User: Which surface of RNA polymerase subunit sigma-24, from Bacillota, does this minibinder cover?

Target: MKEKLKQMRYINSEIMTIETQIADLKPLNSMDKVKGSTPEFPYTATSFQISGVDIEDYNRRVRRLKSKLVKKKDELLKLQEETQKFIDKIEDSFVRQIITLRYSEGLSWNDIAAKMGNNYSKDSLRKTSERFLKKF

Starting binder: MIEKFMEVLRKNRVDPYYPIYSLESGMPLEEIERALARVNEKIAREFLELFRELGGDYKKAAEAIEKYDEEN

Here is the predicted structure of the unmutated complex.
């Protein structure tokens, strides 16, 4: 089970990366809007070459890549959902909070200790998590 | 150096498993650098410094980051 929780942190990280890649994909429609001003994306070499480029073909490639990234993100979200179900079923609420903060939210042990605000050291919290997960 | 890299990662809310996974899967170094720099250029610089100090070894870098994360 610990390996599946570490895999969840992989998946969360990869989803963030894919979301960033999707946000960076922009169609070439801003030329009409910025006719009297400077475009907001990397303009120099691209703006000089755009006059010879099929904008519709470029935008189709951007949409195709975006669709591929969205599909990969959806696959990763399904794997994440399975691991989240395990966490949600943890009966001990103290343990459930530790596992959630560590593996679902990805906090350091120091940050978890600060957030829980009690006599718990980072080592105490880490060992509590390890003892619980060893059963599985 | 590992401490400084990890501090910058955490300050920018980047999960250490992103560089660990990228290294373990053999992602080209330039792609890892670009992805980290997209968040914050300091992360990319600290990553490259750590990577260089570990001899440019993907496995050693991934192991060092994971060991530090597991203990902290």
């Amino acid at each position: 089970m610990k390996e599946k929780l570490k895999q969840m942190r992989y998946i969360n990280s990869e989803i963030m990366t894919i979301e960033t890649q999707i946000a960076d994909l922009k169609p070439l429609n801003s030329m009409d809007k910025v006719k009297g001003s400077t475009p907001e994306f990397p303009y120099t070499a691209t703006s000089f070459q755009i006059s010879g480029v099929d904008i519709e073909d470029y935008n189709r490639r951007v949409r195709r890549l975006k669709s591929k990234l969205v599909k990969k993100k959806d696959e990763l979200l399904k794997l994440q959902e399975e691991t989240q179900k395990f966490i949600d079923k943890i009966e001990d609420s103290f343990v459930r909070q530790i596992i959630t903060l560590r593996y679902s939210e990805g906090l350091s042990w120091n940050d978890i200790a600060a957030k829980m605000g009690n006599n718990y050291s980072k080592d105490s919290l880490r060992k509590t998590s390890e003892r619980f997960l060893k059963k599985f | 150096m590992i401490e400084k890299f990890m501090e910058v990662l955490r300050k920018n809310r980047v999960d250490p498993y992103y560089p660990i996974y990228s290294l373990e899967s053999g992602m080209p170094l330039e792609e890892i650098e670009r992805a980290l720099a997209r968040v914050n250029e300091k992360i990319a610089r600290e990553f490259l410094e750590l990577f260089r100090e570990l001899g440019g070894d993907y496995k050693k870098a991934a192991e060092a980051i994971e060991k530090y994360d597991e203990e902290n």

Reply: It lies along a helical face of the target from Lys6 to Asp24, with binder helix 2 against target Tyr10, Ser13 and Thr17. The binder's tail reaches a second patch around target Arg102, Trp109 and Lys122. All structures and outcomes here are computed by predicting and comparing interfaces, and none is measured.

User: What do Arg10Ala, Asp15Leu and Tyr21Thr do to the binder?

Reply: Predicted binding is weaker. Originally, Arg10 hydrogen-bonds to target Ser108, Asp15 pairs with target Arg9, and Tyr21 rests on target Tyr10 and Glu14. The variant cannot be placed reliably, so its contacts are unknown.

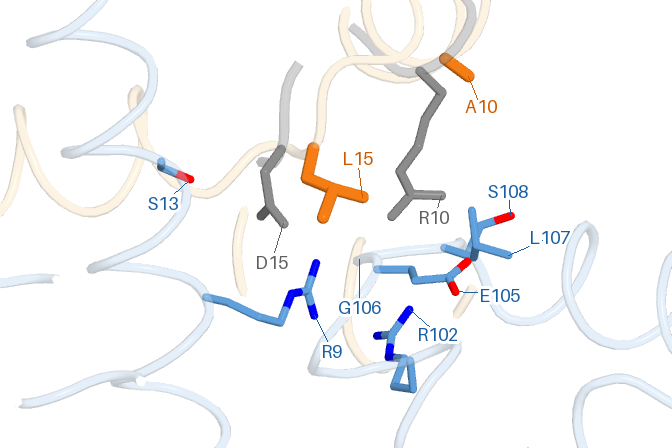
Asp15Leu and Arg10Ala overlaid on the earlier pose near target Arg9 and Ser108, with old side chains gray, new ones orange and target residues blue. The close-ups each come from a single predicted structure, whose polar contacts are dashed; the text follows the consensus of the predictions, so the two can differ.

User: How about Tyr17His, Tyr21His and Asp69Glu?

Reply: The calculation disfavors them. Both tyrosines originally touch target Tyr10, while Asp69 forms salt bridges with target Arg9 and Arg102. Smaller rings and a longer acid may fit less well, but no dependable pose emerges.

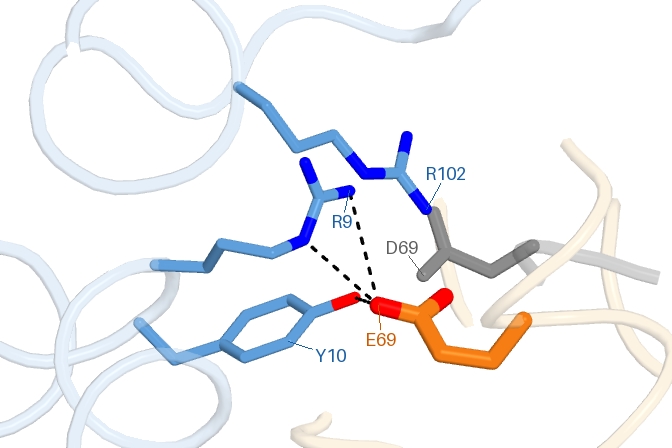
Asp69Glu beside target Arg9, Tyr10 and Arg102.

User: And Asp15Glu, Tyr17Leu and Asn72Asp?

Reply: Predicted affinity is lower. The swaps alter the partners of target Arg9, Tyr10 and Lys122, the last of which hydrogen-bonds to binder Asn72. With the new placement uncertain, the cause stays open.

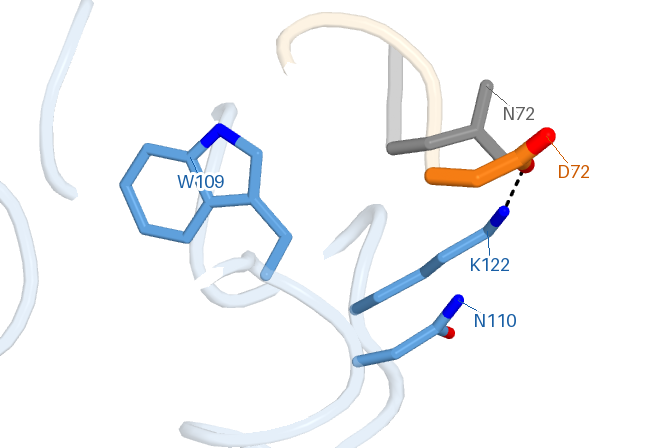
Asn72Asp near target Trp109, Asn110 and Lys122.

User: What about Tyr18Thr, Asp69Gln and Asn72Met?

Reply: This variant is predicted to bind more weakly, so the start remains the working design. It gives up a ring against target Ser13 and Thr17, a charge facing the target arginines, and an amide bonded to target Lys122. Any could matter, and its pose is unresolved.

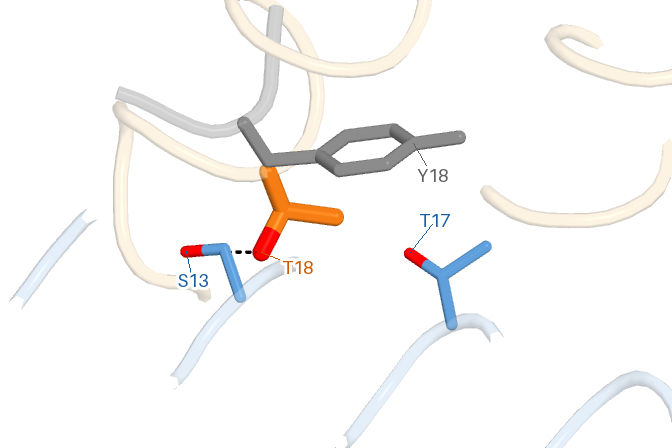
Tyr18Thr with target Ser13 and Thr17.

User: What happens with Ser22His, Glu66Arg and Asp69Leu?

Reply: Predicted binding is much stronger, and this becomes the working design. Where Ser22 has no lasting contact, His22 lies against target Thr17 and hydrogen-bonds to it, a plausible source of the gain. Arg66 loses the glutamate's salt bridge to target Lys6 and only grazes target Tyr10. Leu69 keeps just the backbone bond to target Arg102. Binder Glu70 also picks up target Lys2, while nearing the like-charged target Glu130.

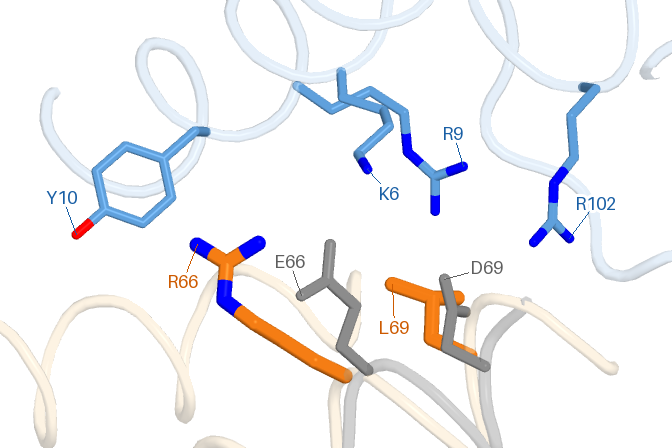
Asp69Leu and Glu66Arg among target Lys6, Arg9, Tyr10 and Arg102.

User: What does Tyr17Glu do alone?

Reply: It lowers predicted affinity sharply. Tyr17 nestles against target Lys6, Arg9 and Tyr10, whereas Glu17 meets target Leu65 in a different binding pose. An acid apparently suits the original site poorly, despite the positive charges nearby.

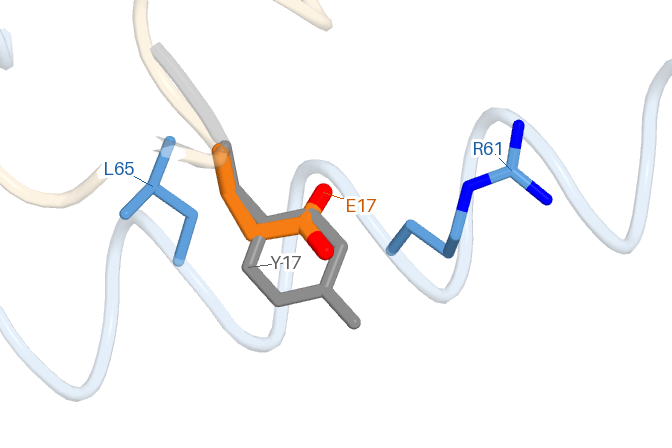
Tyr17Glu near target Arg61 and Leu65, with the old binder overlaid on the new pose.

User: And Tyr21Ile?

Reply: The variant is predicted to bind far more weakly. Ile21 still touches target Tyr10 and Glu14, but trades target Thr17 for Ser13. Binder His22 loses its hydrogen bond and binder Tyr18 its packing against Ser13, suggesting that the long aromatic side chain helps seat its neighbors.

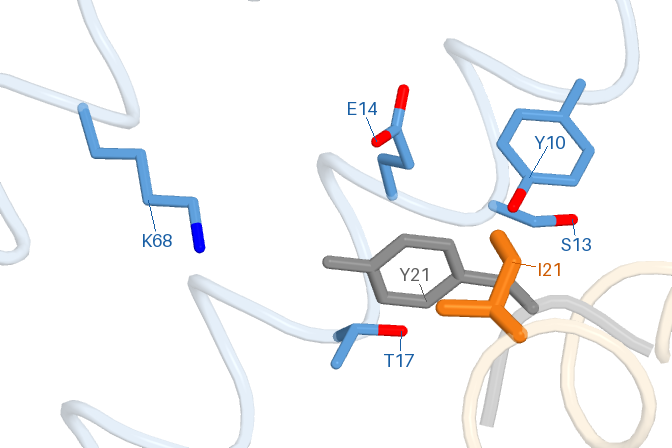
Tyr21Ile with target Tyr10, Ser13, Glu14 and Thr17.

User: How do Pro16Ala, Tyr17Arg and Arg38Asp fare?

Reply: They are strongly disfavored by the calculation, which finds no trustworthy pose. Pro16 only brushes target Arg9. In the old arrangement, Arg17 would sit beside target Lys6 and Arg9, and Asp38 would face target Asp24, the salt-bridge partner of Arg38. Repulsion is plausible at both sites.

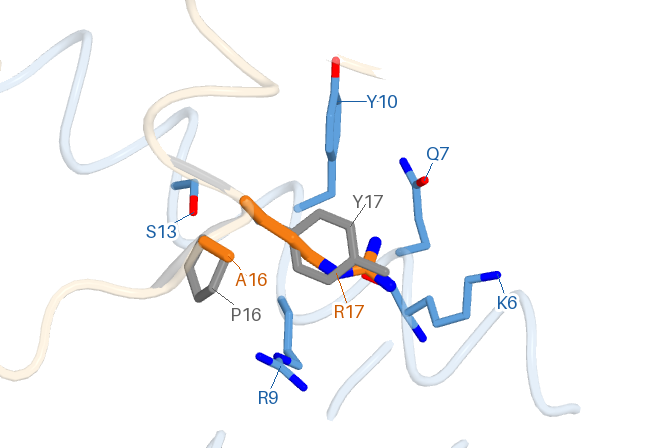
Tyr17Arg and Pro16Ala overlaid on the earlier pose near target Lys6, Arg9 and Tyr10.

User: What about Arg34Lys, Arg66Ile and Glu71Gln?

Reply: Predicted binding is much weaker. Lys34 fails to keep the arginine's salt bridge to target Asp24, perhaps through shorter reach, while positions 66 and 71 make little contact before or after. Bridges from binder Arg10 to target Asp111 and binder Glu70 to target Lys2 also disappear.

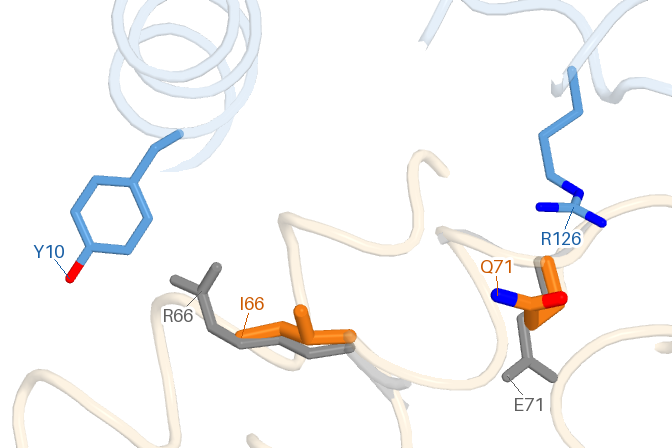
Glu71Gln and Arg66Ile with target Tyr10 and Arg126.

User: What if Leu69Asp restores the original residue?

Reply: Predicted affinity is about the same, and the working design keeps Leu69. Asp69 regains salt bridges to target Arg9 and Arg102, while binder Glu70 loses target Lys2. The earlier gain therefore probably comes from His22, Arg66 or both.

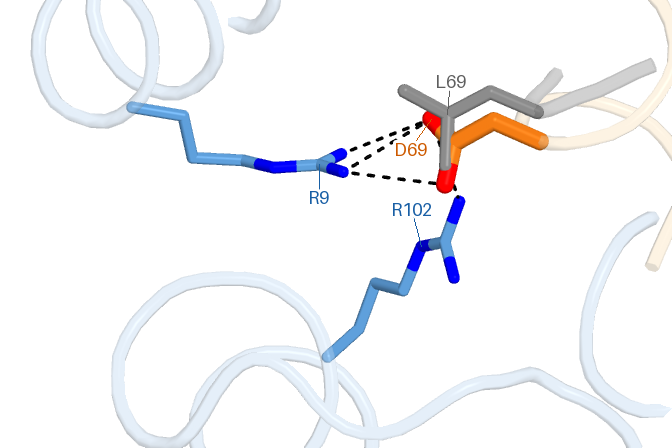
Leu69Asp beside target Arg9 and Arg102.

User: And Glu7Arg, His22Phe and Arg38Lys?

Reply: This combination is predicted to bind much more weakly. Glu7 has no stable contact, but phenylalanine cannot reproduce the His22 hydrogen bond to target Thr17, and lysine alters the partner of target Thr20 and Asp24. The pose is too uncertain to test these explanations.

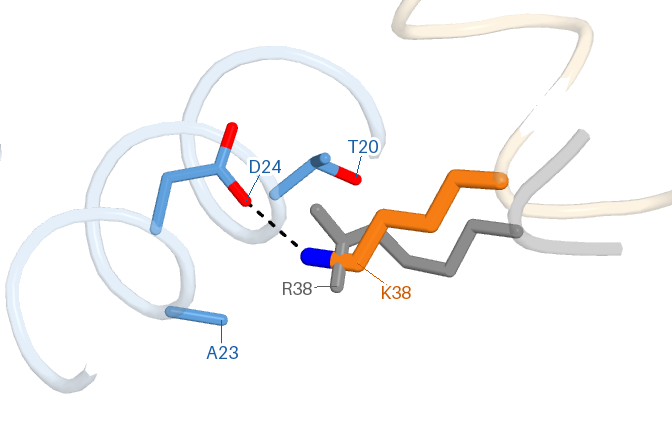
Arg38Lys near target Thr20, Ala23 and Asp24.

User: What does Ala35Leu do?

Reply: The variant is predicted to bind more tightly and becomes the working design. Alanine makes no consistent contact, whereas leucine reaches target Thr20, whose methyl group offers a small nonpolar surface. Binder Glu31 gains a hydrogen bond to target Gln21, and binder Arg34 settles against target Asp24, suggesting a snugger helix 3.

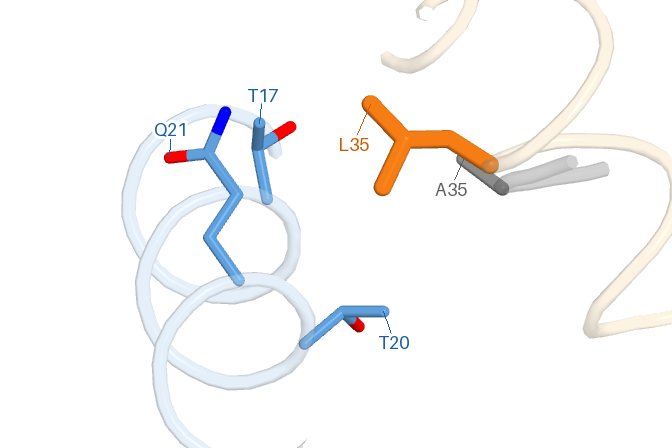
Ala35Leu with target Thr17, Thr20 and Gln21.

User: How about Tyr18Gln, Leu35Ala and Glu70Asp?

Reply: Predicted affinity is far lower. Gln18 hydrogen-bonds to target Ser13 and Thr17 but lacks the ring's packing against target Met16 and Thr17. Ala35 loses target Thr20, Asp70 loses target Lys2, and binder His22 leaves Thr17. The new hydrogen bonds seem unable to compensate.

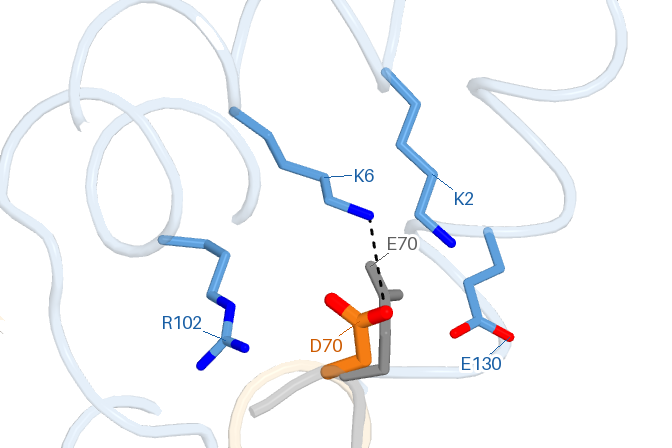
Glu70Asp among target Lys2, Lys6, Arg102 and Glu130.

User: And Glu70Asp with His22Phe and Arg38Lys?

Reply: The calculation strongly disfavors this set. Phe22 touches target Gln21 instead of Thr17. Lys38 keeps the bridge to target Asp24 without arginine's packing, and Asp70 holds target Lys6 but loses target Lys2 and Trp109. No single swap can be blamed.

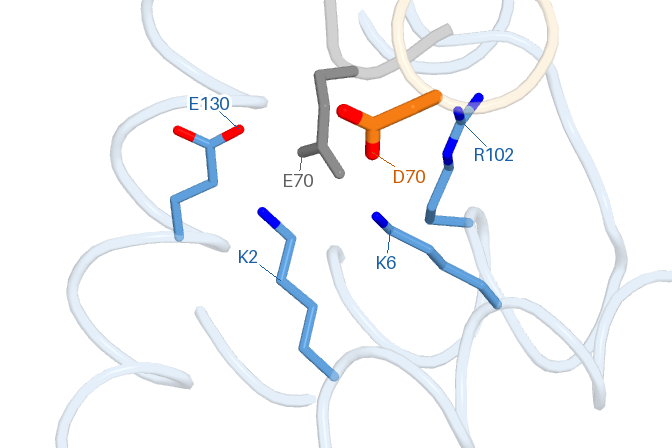
Glu70Asp in this variant, with target Lys2, Lys6, Arg102 and Glu130.

User: What about Tyr18Phe, Val39Lys and Glu71Gln?

Reply: Binding is predicted to be far weaker. Phe18 retains target Thr17 but loses target Ser13 and Met16. Lys39 gives up valine's faint touch on Met16, and position 71 stays peripheral. The tyrosine hydroxyl may matter, but this variant does not isolate it.

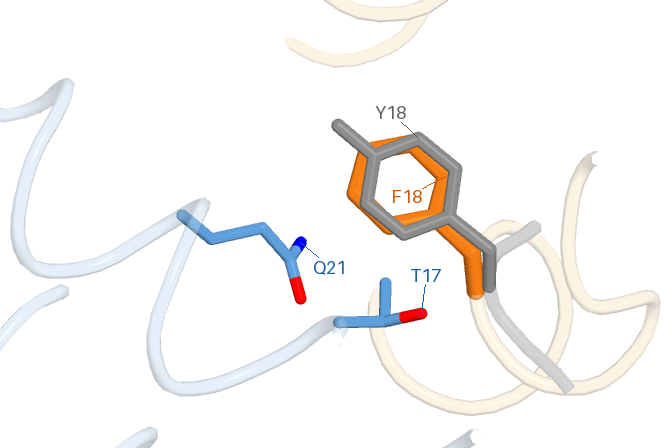
Tyr18Phe near target Thr17 and Gln21, with the old binder overlaid on the new pose.

User: What comes of Tyr17Asn, Arg38Lys and Glu70Gln?

Reply: Predicted binding is essentially unchanged, and the working design stays. Asn17 keeps target Tyr10 but not Arg9, and Lys38 preserves the contacts with target Thr20 and Asp24. Gln70 retains the backbone bond to target Trp109, shedding both the bridges to target Lys2 and Lys6 and the possible repulsion from target Glu130, effects that may cancel.

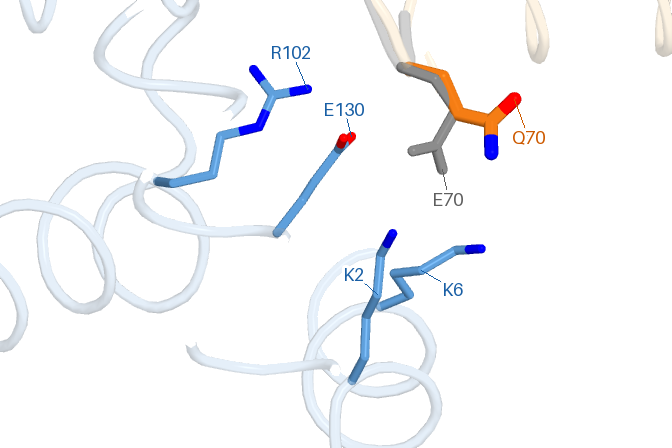
Glu70Gln among target Lys2, Lys6, Arg102 and Glu130.

User: Which design comes out best overall?

Reply: The one carrying Ser22His, Ala35Leu, Glu66Arg and Asp69Leu, with much higher predicted affinity than the start: MIEKFMEVLRKNRVDPYYPIYHLESGMPLEEIERLLARVNEKIAREFLELFRELGGDYKKAAEAIRKYLEEN

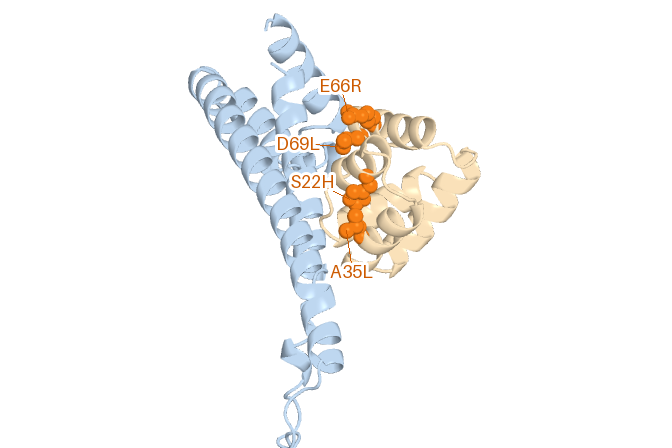
The final complex, with the target pale blue, the binder pale orange and side chains that differ from the start as orange spheres.

User: What does this target want from a binder?

Reply: The predictions favor close coverage of the target helix from Tyr10 to Asp24. Single swaps support binder Tyr21 across target Tyr10, Glu14 and Thr17, and a nonpolar Leu35 on target Thr20. Combined swaps suggest keeping binder Tyr18 over target Ser13 and Met16, a hydrogen-bonding His22 at target Thr17, and Arg34 plus a positive residue at 38 opposite target Asp24.

The binder's tail holds target Arg102 and Trp109 through backbone bonds, and its salt bridges look less important: position 69 accepts leucine or aspartate. Gln70, Asn17 and Lys38 are also tolerated, at least together. The predictions argue against glutamate at 17 and isoleucine at 21 and, less certainly, against phenylalanine at 22 or aspartate at 38 or 70.